The target is a serine hydrolase from Conchiformibius steedae.

Target sequence: MPMFDDGATLLLLDDAAQSQEWMRLWARAYPETWYGCVDAADGLARMQEACAKSHGDLAVVAQGGAAAAVVSWWNNADWRTQQRTKAVIVCAPDDYQHCLQTVRFSCRTAWVCRADHAEIWRSDAEAAGARVLIPAPADAPQARGQWHWGMQLLAEMLDYG

Starting nanobody, numbered sequentially along the chain: QVQLVESGGGLVQAGGSLRLSCTASGRTSSIKQMAWFRQAPGKEREFLATVYRPIGPPYYMDSVKGRFTISRDKGKNTVYLQMDSLKPEDTAVYYCTASEGYLDDYDYWGQGTQVTVSS

Predicted complex (target, then binder):
């Protein structure tokens, strides 16, 4: 069997209000990527369009305000779309939102938090079926560059999925 | 055991391009990532770029970002290193590596291929 089969599509959802360089770098570096800056007003529709244009398995990575779009999308997705989704990674927004109170992820889901914000998310994230992860400061998404720790996390989550 | 074979090295003028290939054979099912290193004369080995077996972006060192592109050949056990805008300081032996984990512990090494960039 070939080691590198056709891969899944990587959906990258950036915060329209506060986009991050590392997400743009990821989108440039990996050809099977859909990248979009989304906000709460159109996030669901943007996710639905991205899924319709993609084939195969999905991995979803979102940051900041895009978190609400991912949750809304998951709650509106049919079971086939949910089955295609093998991993969800959300870099939590700085401000707490109540978006997680109505969702339960059925795939491997990581809620990546700053240490000083992890406790405000923990109960809701765990109830939603997500694991709270707190990277060391050098591994945090905003540190700089390509967010290497995040690439390693993504690869590990898909290897178990 | 895993065997790695590099090819595509050679002599090129500054500003030129080369494409290196690396094919893995043997018990490749345990391999989680493949990477490129180089070693210039009198220098320590330098990590350049890696790709992970599942989907996801490749990772690059700053020194080659924008000029070098690592890619995988879908359906094969092969990775490539496309090297553009080559400089004399890129002269080195280039090594393909593979790891059974996602951390920086590279278990298997090829024999290397020479790249020489003339001014």
């Amino acid at each position: 069997m070939p080691m590198f089969d056709d891969g899944a599509t990587l959906l990258l959802l950036d915060d329209a209000a506060q986009s991050q360089e590392w997400m743009r770098l990821w989108a440039r570096a990996y050809p099977e990527t859909w990248y979009g800056c989304v906000d709460a007003a159109d996030g669901l529709a943007r996710m639905q369009e991205a899924c319709a244009k993609s084939h195969g398995d999905l991995a979803v990575v979102a940051q900041g305000g895009a978190a609400a779009a991912v949750v809304s999308w998951w709650n509106n997705a049919d079971w086939r779309t949910q089955q295609r989704t093998k991993a969800v990674i959300v870099c939590a927004p700085d401000d707490y939102q109540h978006c997680l109170q109505t969702v339960r992820f059925s795939c491997r889901t990581a809620w990546v938090c700053r240490a000083d914000h992890a406790e405000i998310w923990r109960s809701d994230a765990e109830a939603a079926g997500a694991r709270v992860l707190i990277p060391a400061p050098a591994d945090a998404p905003q540190a700089r560059g390509q967010w290497h720790w995040g690439m390693q996390l993504l690869a590990e989550m898909l290897d178990y999925g | 055991q895993v065997q790695l074979v590099e090819s595509g090295g050679g002599l090129v003028q500054a500003g030129g391009s080369l494409r290196l290939s690396c094919t893995a054979s043997g018990r490749t099912s345990s391999i989680k990532q493949m990477a490129w290193f180089r070693q210039a004369p009198g220098k320590e080995r330098e990590f350049l770029a890696t790709v992970y077996r599942p989907i996801g972006p490749p990772y690059y060192m700053d020194s080659v970002k924008g000029r070098f592109t690592i890619s995988r050949d879908k359906g094969k056990n092969t990775v490539y290193l496309q090297m553009d805008s080559l400089k004399p300081e890129d002269t080195a032996v280039y090594y393909c590596t593979a790891s059974e984990g996602y951390l920086d512990d590279y278990d298997y090494w090829g024999q290397g291929t020479q790249v020489t960039v003339s001014s």

All structures and all effects on binding described here are computed predictions, not measurements.

Does P54L help or harm predicted binding?

Result: It harms it greatly. In the starting design, the first parent, the binder's CDR2 residue Pro54 rests against Ala155 and Leu158 of a target helix. With leucine, no reliable complex emerges. Proline's compact ring may both fit this spot and hold the loop in shape.

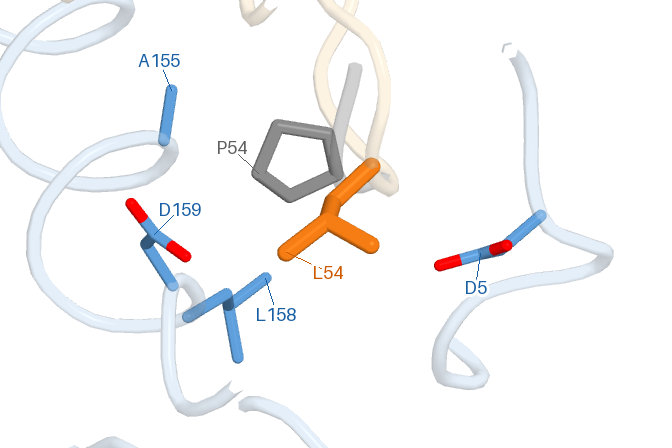
P54L beside target Ala155, Leu158 and Asp159, with the old side chain gray, the new one orange and target residues blue. Throughout, dashed lines are the polar contacts of just the one model drawn; some don't hold up in repeat predictions, and the text doesn't count them.

Does L103F make the nanobody a weaker binder in the model?

Result: No, a stronger one. Leu103 in CDR3 only grazes target Gln152, whereas phenylalanine lies against Trp149, Gln152 and Glu156. The broad ring probably covers helix surface that leucine leaves exposed. This candidate becomes the parent.

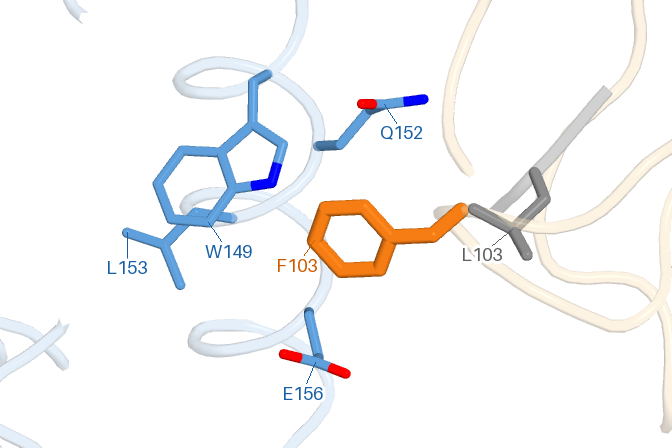
L103F with target Trp149, Gln152, Leu153 and Glu156.

What is the predicted binding outcome of G56P?

Result: A large reduction. Gly56 in CDR2 just brushes target Tyr30. Proline instead meets Met151, Leu154 and Ala155, while the binder's Pro57 loses its contact with Met151. Stiffening the backbone may arrange this version of the loop unfavorably. The parent stays.

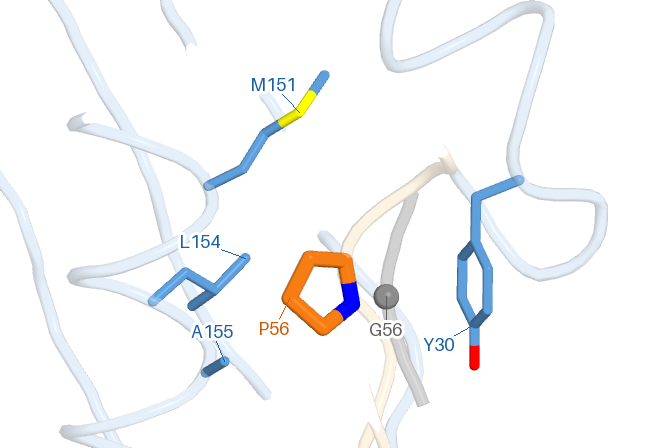
G56P with target Tyr30, Met151, Leu154 and Ala155.

Does T28S/Y59P/Y102W cost any predicted binding?

Result: Yes, a great deal, and the model cannot place the binder with confidence. In the parent, CDR1's Thr28 hardly reaches target Met3, and CDR2's Tyr59 lies against Gln146, His148 and Met151. CDR3's Tyr102 covers Ala155, Glu156 and Asp159, hydrogen-bonding to Asp159 and, through a backbone bond, to Gln152. Two well-connected tyrosines go at once, so this candidate alone cannot assign blame.

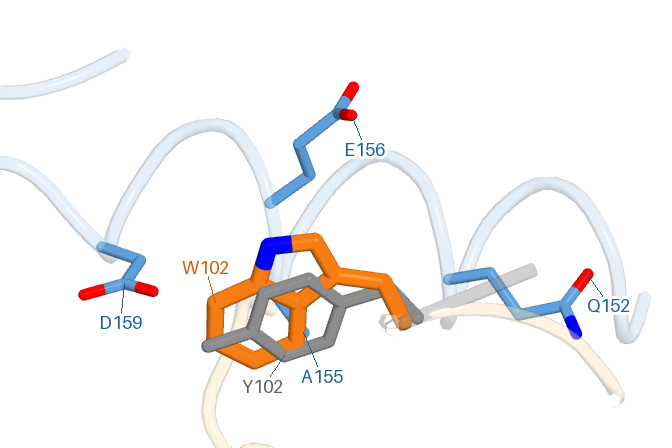
Y102W laid onto the parent's pose, with target Gln152, Ala155, Glu156 and Asp159.

Does Y102L compromise predicted recognition of the target?

Result: Yes, severely, leaving no dependable pose. Leucine lacks both the flat ring that lies along the target helix and a hydroxyl to offer Asp159. Either loss could matter, and the parent keeps Tyr102.

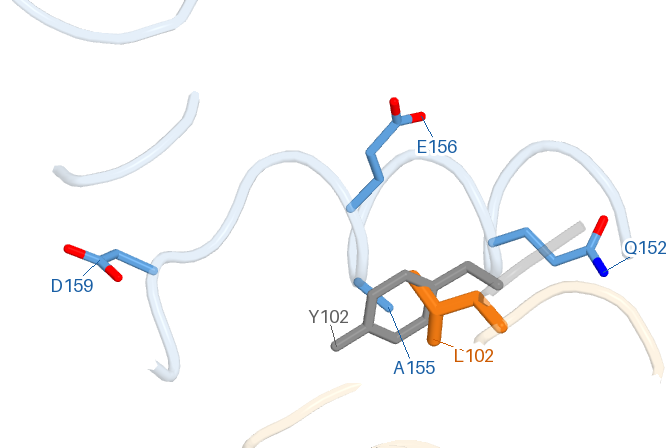
Y102L with target Gln152, Ala155, Glu156 and Asp159.

Does K32E help or harm binding in the model?

Result: It does great harm. Lys32 in CDR1 forms a salt bridge with target Asp159, and the glutamate version has no convincing docked arrangement. Reversing the charge probably turns attraction into repulsion.

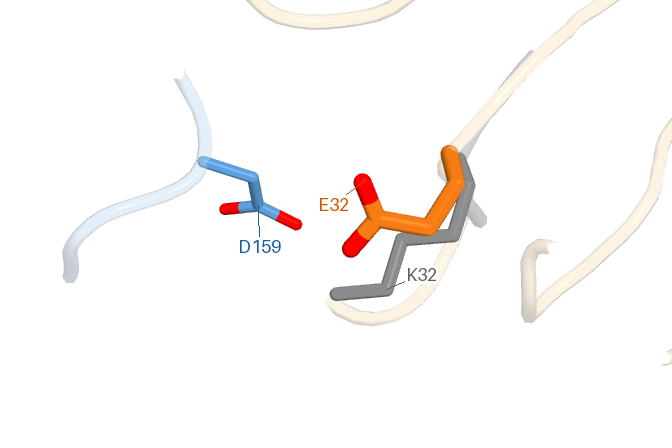
K32E laid onto the parent's pose, with target Asp159.

Does I31F make the nanobody a weaker predicted binder?

Result: Yes, much weaker. Both isoleucine and phenylalanine at this CDR1 position touch Met3 in the target's N-terminal loop, so the contacts do not explain the drop. The ring may be too bulky here, and Ile31 stays.

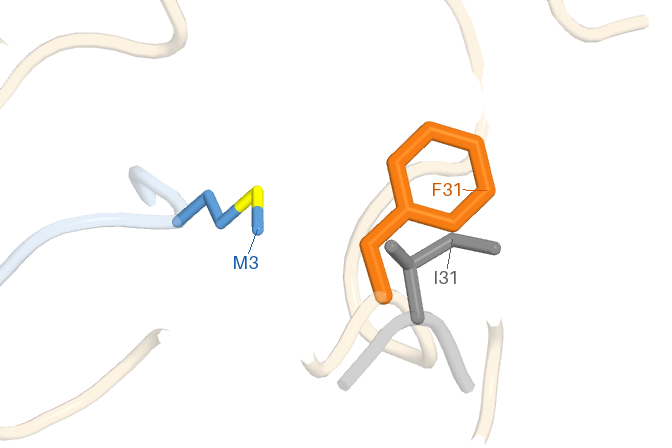
I31F with target Met3.

What is the computed binding outcome of T28W/Y52M/G56L?

Result: A reduction. Trp28 finds no stable partner where threonine grazed target Met3. In CDR2, Met52 keeps tyrosine's packing against Met151, Gln152 and Ala155 but loses the hydrogen bond to His148. Leu56 gains a backbone hydrogen bond with Tyr30 and reaches Leu154 and Ala155.

The binder also shifts, separating its Ile31 from target Met3, Ile55 from Tyr30, and Pro58 from Ala29. The losses apparently outweigh the gains, though no single substitution can be blamed. The parent is unchanged.

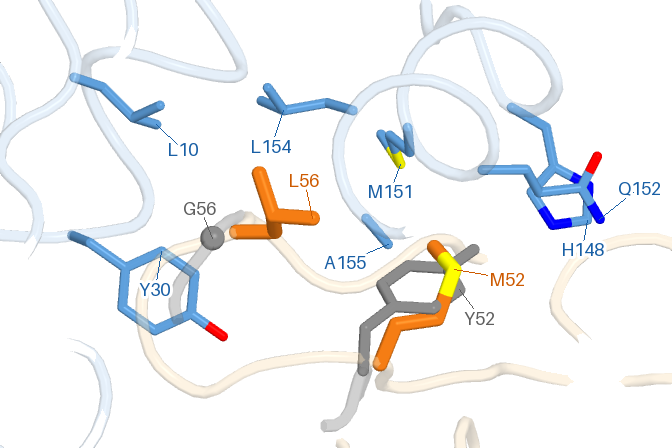
Y52M and G56L with target Tyr30, His148, Met151, Gln152, Leu154 and Ala155.

Does Y102W alone cost any predicted binding?

Result: Yes, a great deal, with no trustworthy pose. This substitution is therefore enough to account for the failure of T28S/Y59P/Y102W. Tryptophan is aromatic, but it is larger and has no hydroxyl for target Asp159. Together with Y102L, this suggests that the site needs tyrosine's particular shape and hydrogen bonding.

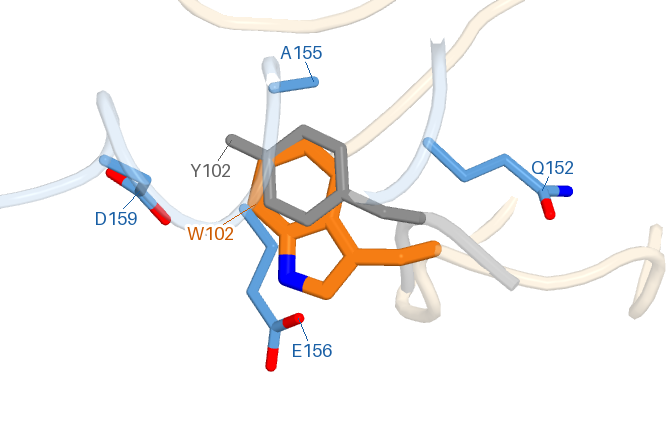
Y102W with target Gln152, Ala155, Glu156 and Asp159.

Does P57M compromise recognition in the model?

Result: No, recognition improves greatly. Methionine in CDR2 meets the same target residues as proline: Trp26, Tyr30 and Met151. Its long, flexible side chain may fill this hydrophobic patch better, or removing proline may relax the loop.

Elsewhere, the binder's Ala24 and Thr28 settle against target Met3, and Arg53 gains a backbone-to-backbone hydrogen bond with Asp5, although Met34 loses touch with Phe4. This candidate is the new parent.

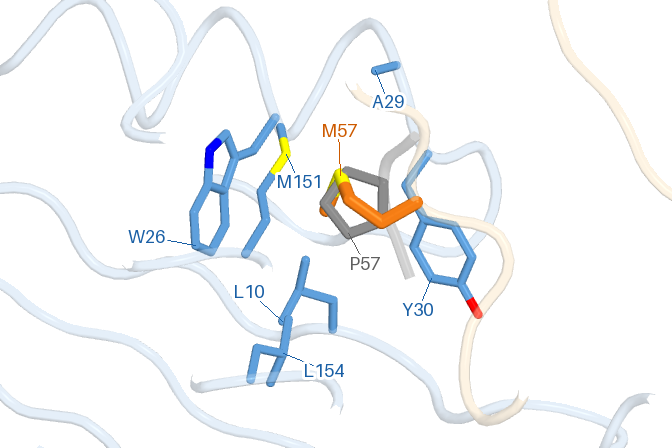
P57M with target Trp26, Ala29, Tyr30, Met151 and Leu154.

Does I55L help or harm predicted binding?

Result: It harms it. Ile55 in CDR2 contacts target Tyr30, Ala155 and Leu158, and leucine gives up Ala155. The binder's Val51 gains Phe4, and Tyr52 trades Met151 for packing on His148 and a hydrogen bond to Gln152, but Ala24 and Thr28 lose Met3. Isoleucine's branching seems to suit the loop as it stands, so the parent is retained.

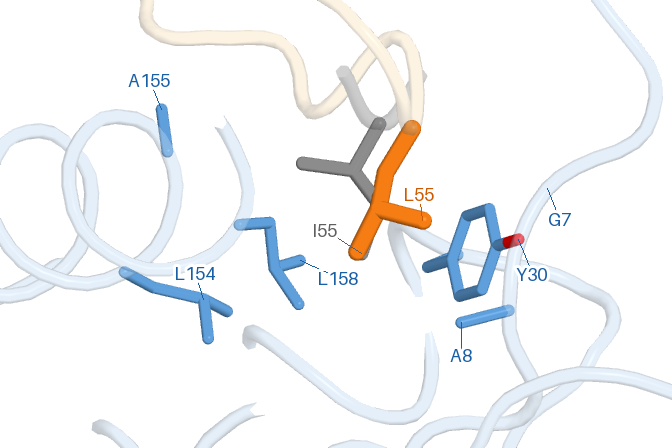
I55L with target Tyr30, Leu154, Ala155 and Leu158.

Does R53Q/I55V/F103Y weaken the modelled binding?

Result: Yes, sharply. Arg53 in CDR2 lies against target Met3 and hydrogen-bonds to the backbone of Met3 and Asp5, whereas glutamine makes no lasting contact. Val55 loses Ala155. Tyr103 keeps phenylalanine's packing and adds a hydrogen bond to Glu156.

The binder's Ala24 and Lys74 also part from Met3 and Phe4, respectively. A looser hold on the target's N-terminus is a plausible cause, but the substitutions are not tested separately. None is kept.

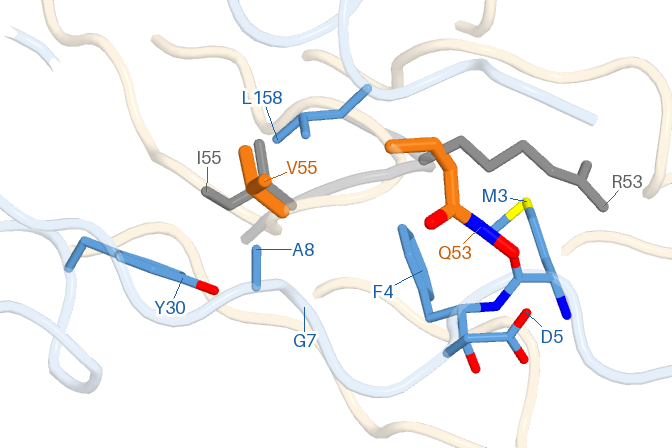
I55V and R53Q with target Met3, Phe4, Asp5, Tyr30 and Leu158.

What is the expected binding outcome of K32H/I55W/F103T?

Result: A large reduction, with no well-defined complex. Histidine, mostly neutral, is a poor replacement for lysine opposite target Asp159. Tryptophan may crowd the space by Tyr30 and Leu158, and threonine cannot match the ring lying against Trp149. Any of these could contribute.

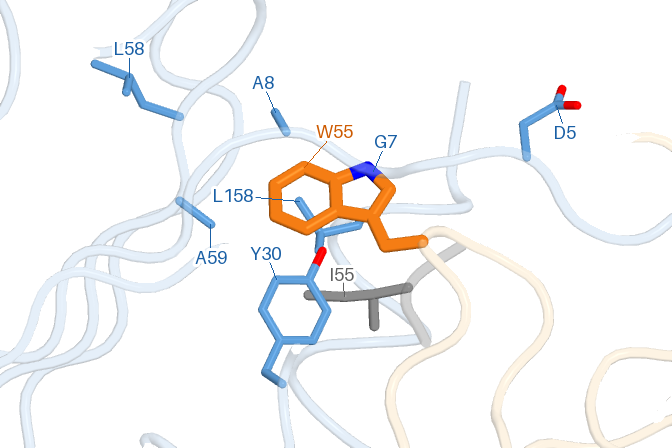
I55W with target Ala8, Tyr30 and Leu158.

Does T50I/I55L/G56P cost anything in predicted binding?

Result: No, it gains binding. CDR2 position 50 only skims target His148, before and after. Leu55 now faces Met151, Leu154 and Ala155, leaving isoleucine's partners Tyr30 and Leu158, while Pro56 lies against Tyr30 and Pro31, where glycine made only slight contact.

The binder's Met34 and Val51 gain Phe4, and Tyr52 exchanges Met151 for packing on His148. Thr28 loses Met3, and Pro54 loses Asp159.

I55L alone hurts this parent, and G56P alone hurts an earlier one. Together they may let the loop repack, with leucine taking the helix patch that the lone Pro56 occupied. Ile50 and the inherited Met57 could also matter. All three substitutions pass into the new parent.

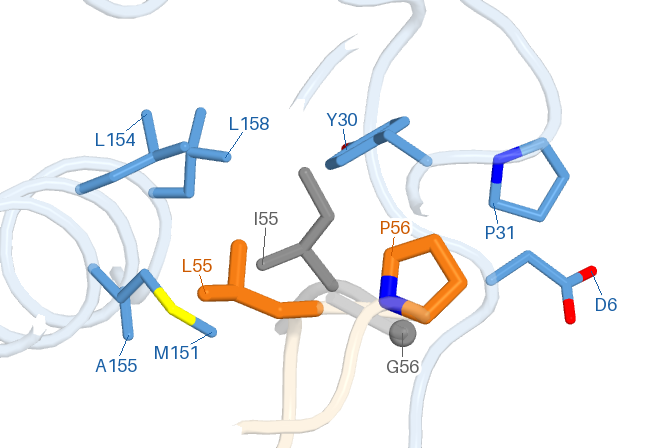
I55L and G56P with target Tyr30, Pro31, Met151, Leu154, Ala155 and Leu158.

Does L55E compromise computed recognition?

Result: Yes, badly, and the binder's placement becomes uncertain. Leu55 sits against target Met151, Leu154 and Ala155, all nonpolar. Glutamate would probably have to shed water there without a positive partner to compensate.

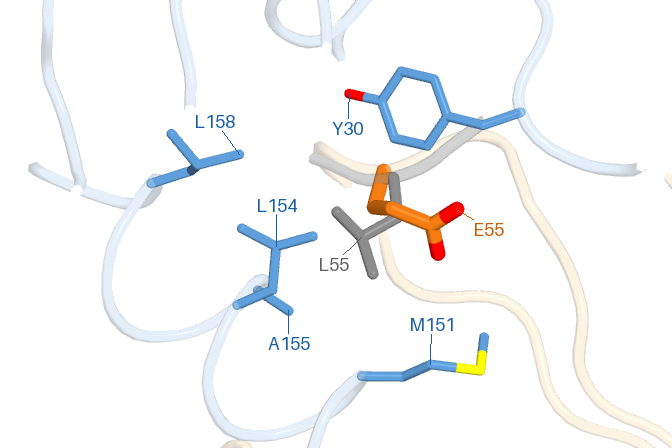
L55E laid onto the parent's pose, with target Met151, Leu154 and Ala155.

Does F103L help or harm predicted binding?

Result: It harms it. Phe103 now spans target Trp149, Gln152, Leu153 and Glu156, while leucine holds none of them consistently. A new backbone hydrogen bond between the binder's Pro58 and target Gln146 does not compensate. This reversal supports the ring's value in a second background, and the parent stays.

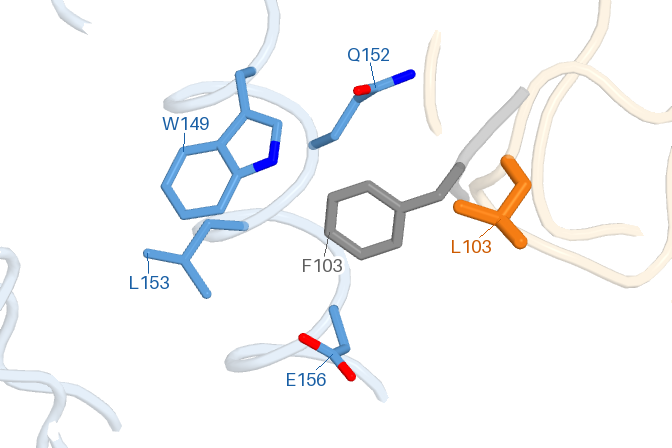
F103L with target Trp149, Gln152, Leu153 and Glu156.

The best design carries T50I/I55L/G56P/P57M/L103F. It is predicted to bind far better than the start, with a confidently modelled interface.

Final sequence: QVQLVESGGGLVQAGGSLRLSCTASGRTSSIKQMAWFRQAPGKEREFLAIVYRPLPMPYYMDSVKGRFTISRDKGKNTVYLQMDSLKPEDTAVYYCTASEGYFDDYDYWGQGTQVTVSS

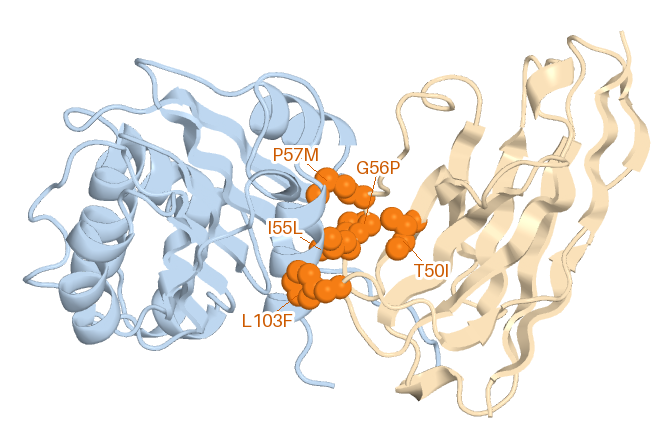
The final complex, with the target pale blue, the binder pale orange and side chains that differ from the start as orange spheres.

The predictions favor a binder that covers the target's helix from His148 to Leu158, along with Asp159 just beyond it. They favor tyrosine at binder position 102 and lysine at 32 to engage Asp159, and a phenylalanine ring at 103 beside Trp149. Tyr52 and Tyr59 line the same helix, though neither is tested alone.

In CDR2, the predictions favor nonpolar side chains of the right shape: proline at 54, methionine at 57 against target Trp26, Tyr30 and Met151, and Leu55 with Pro56, adopted together alongside Ile50. The target's N-terminal loop provides another anchor, with Met3 and Phe4 held by binder residues including Ile31, Met34 and Val79, and Asp5 paired with Arg53.

The predictions argue against negative charge at 32 or 55, phenylalanine at 31, leucine at 54 or 103, and leucine or tryptophan at 102. They also caution against judging positions 55 and 56 separately, since substitutions that hurt alone can help in combination.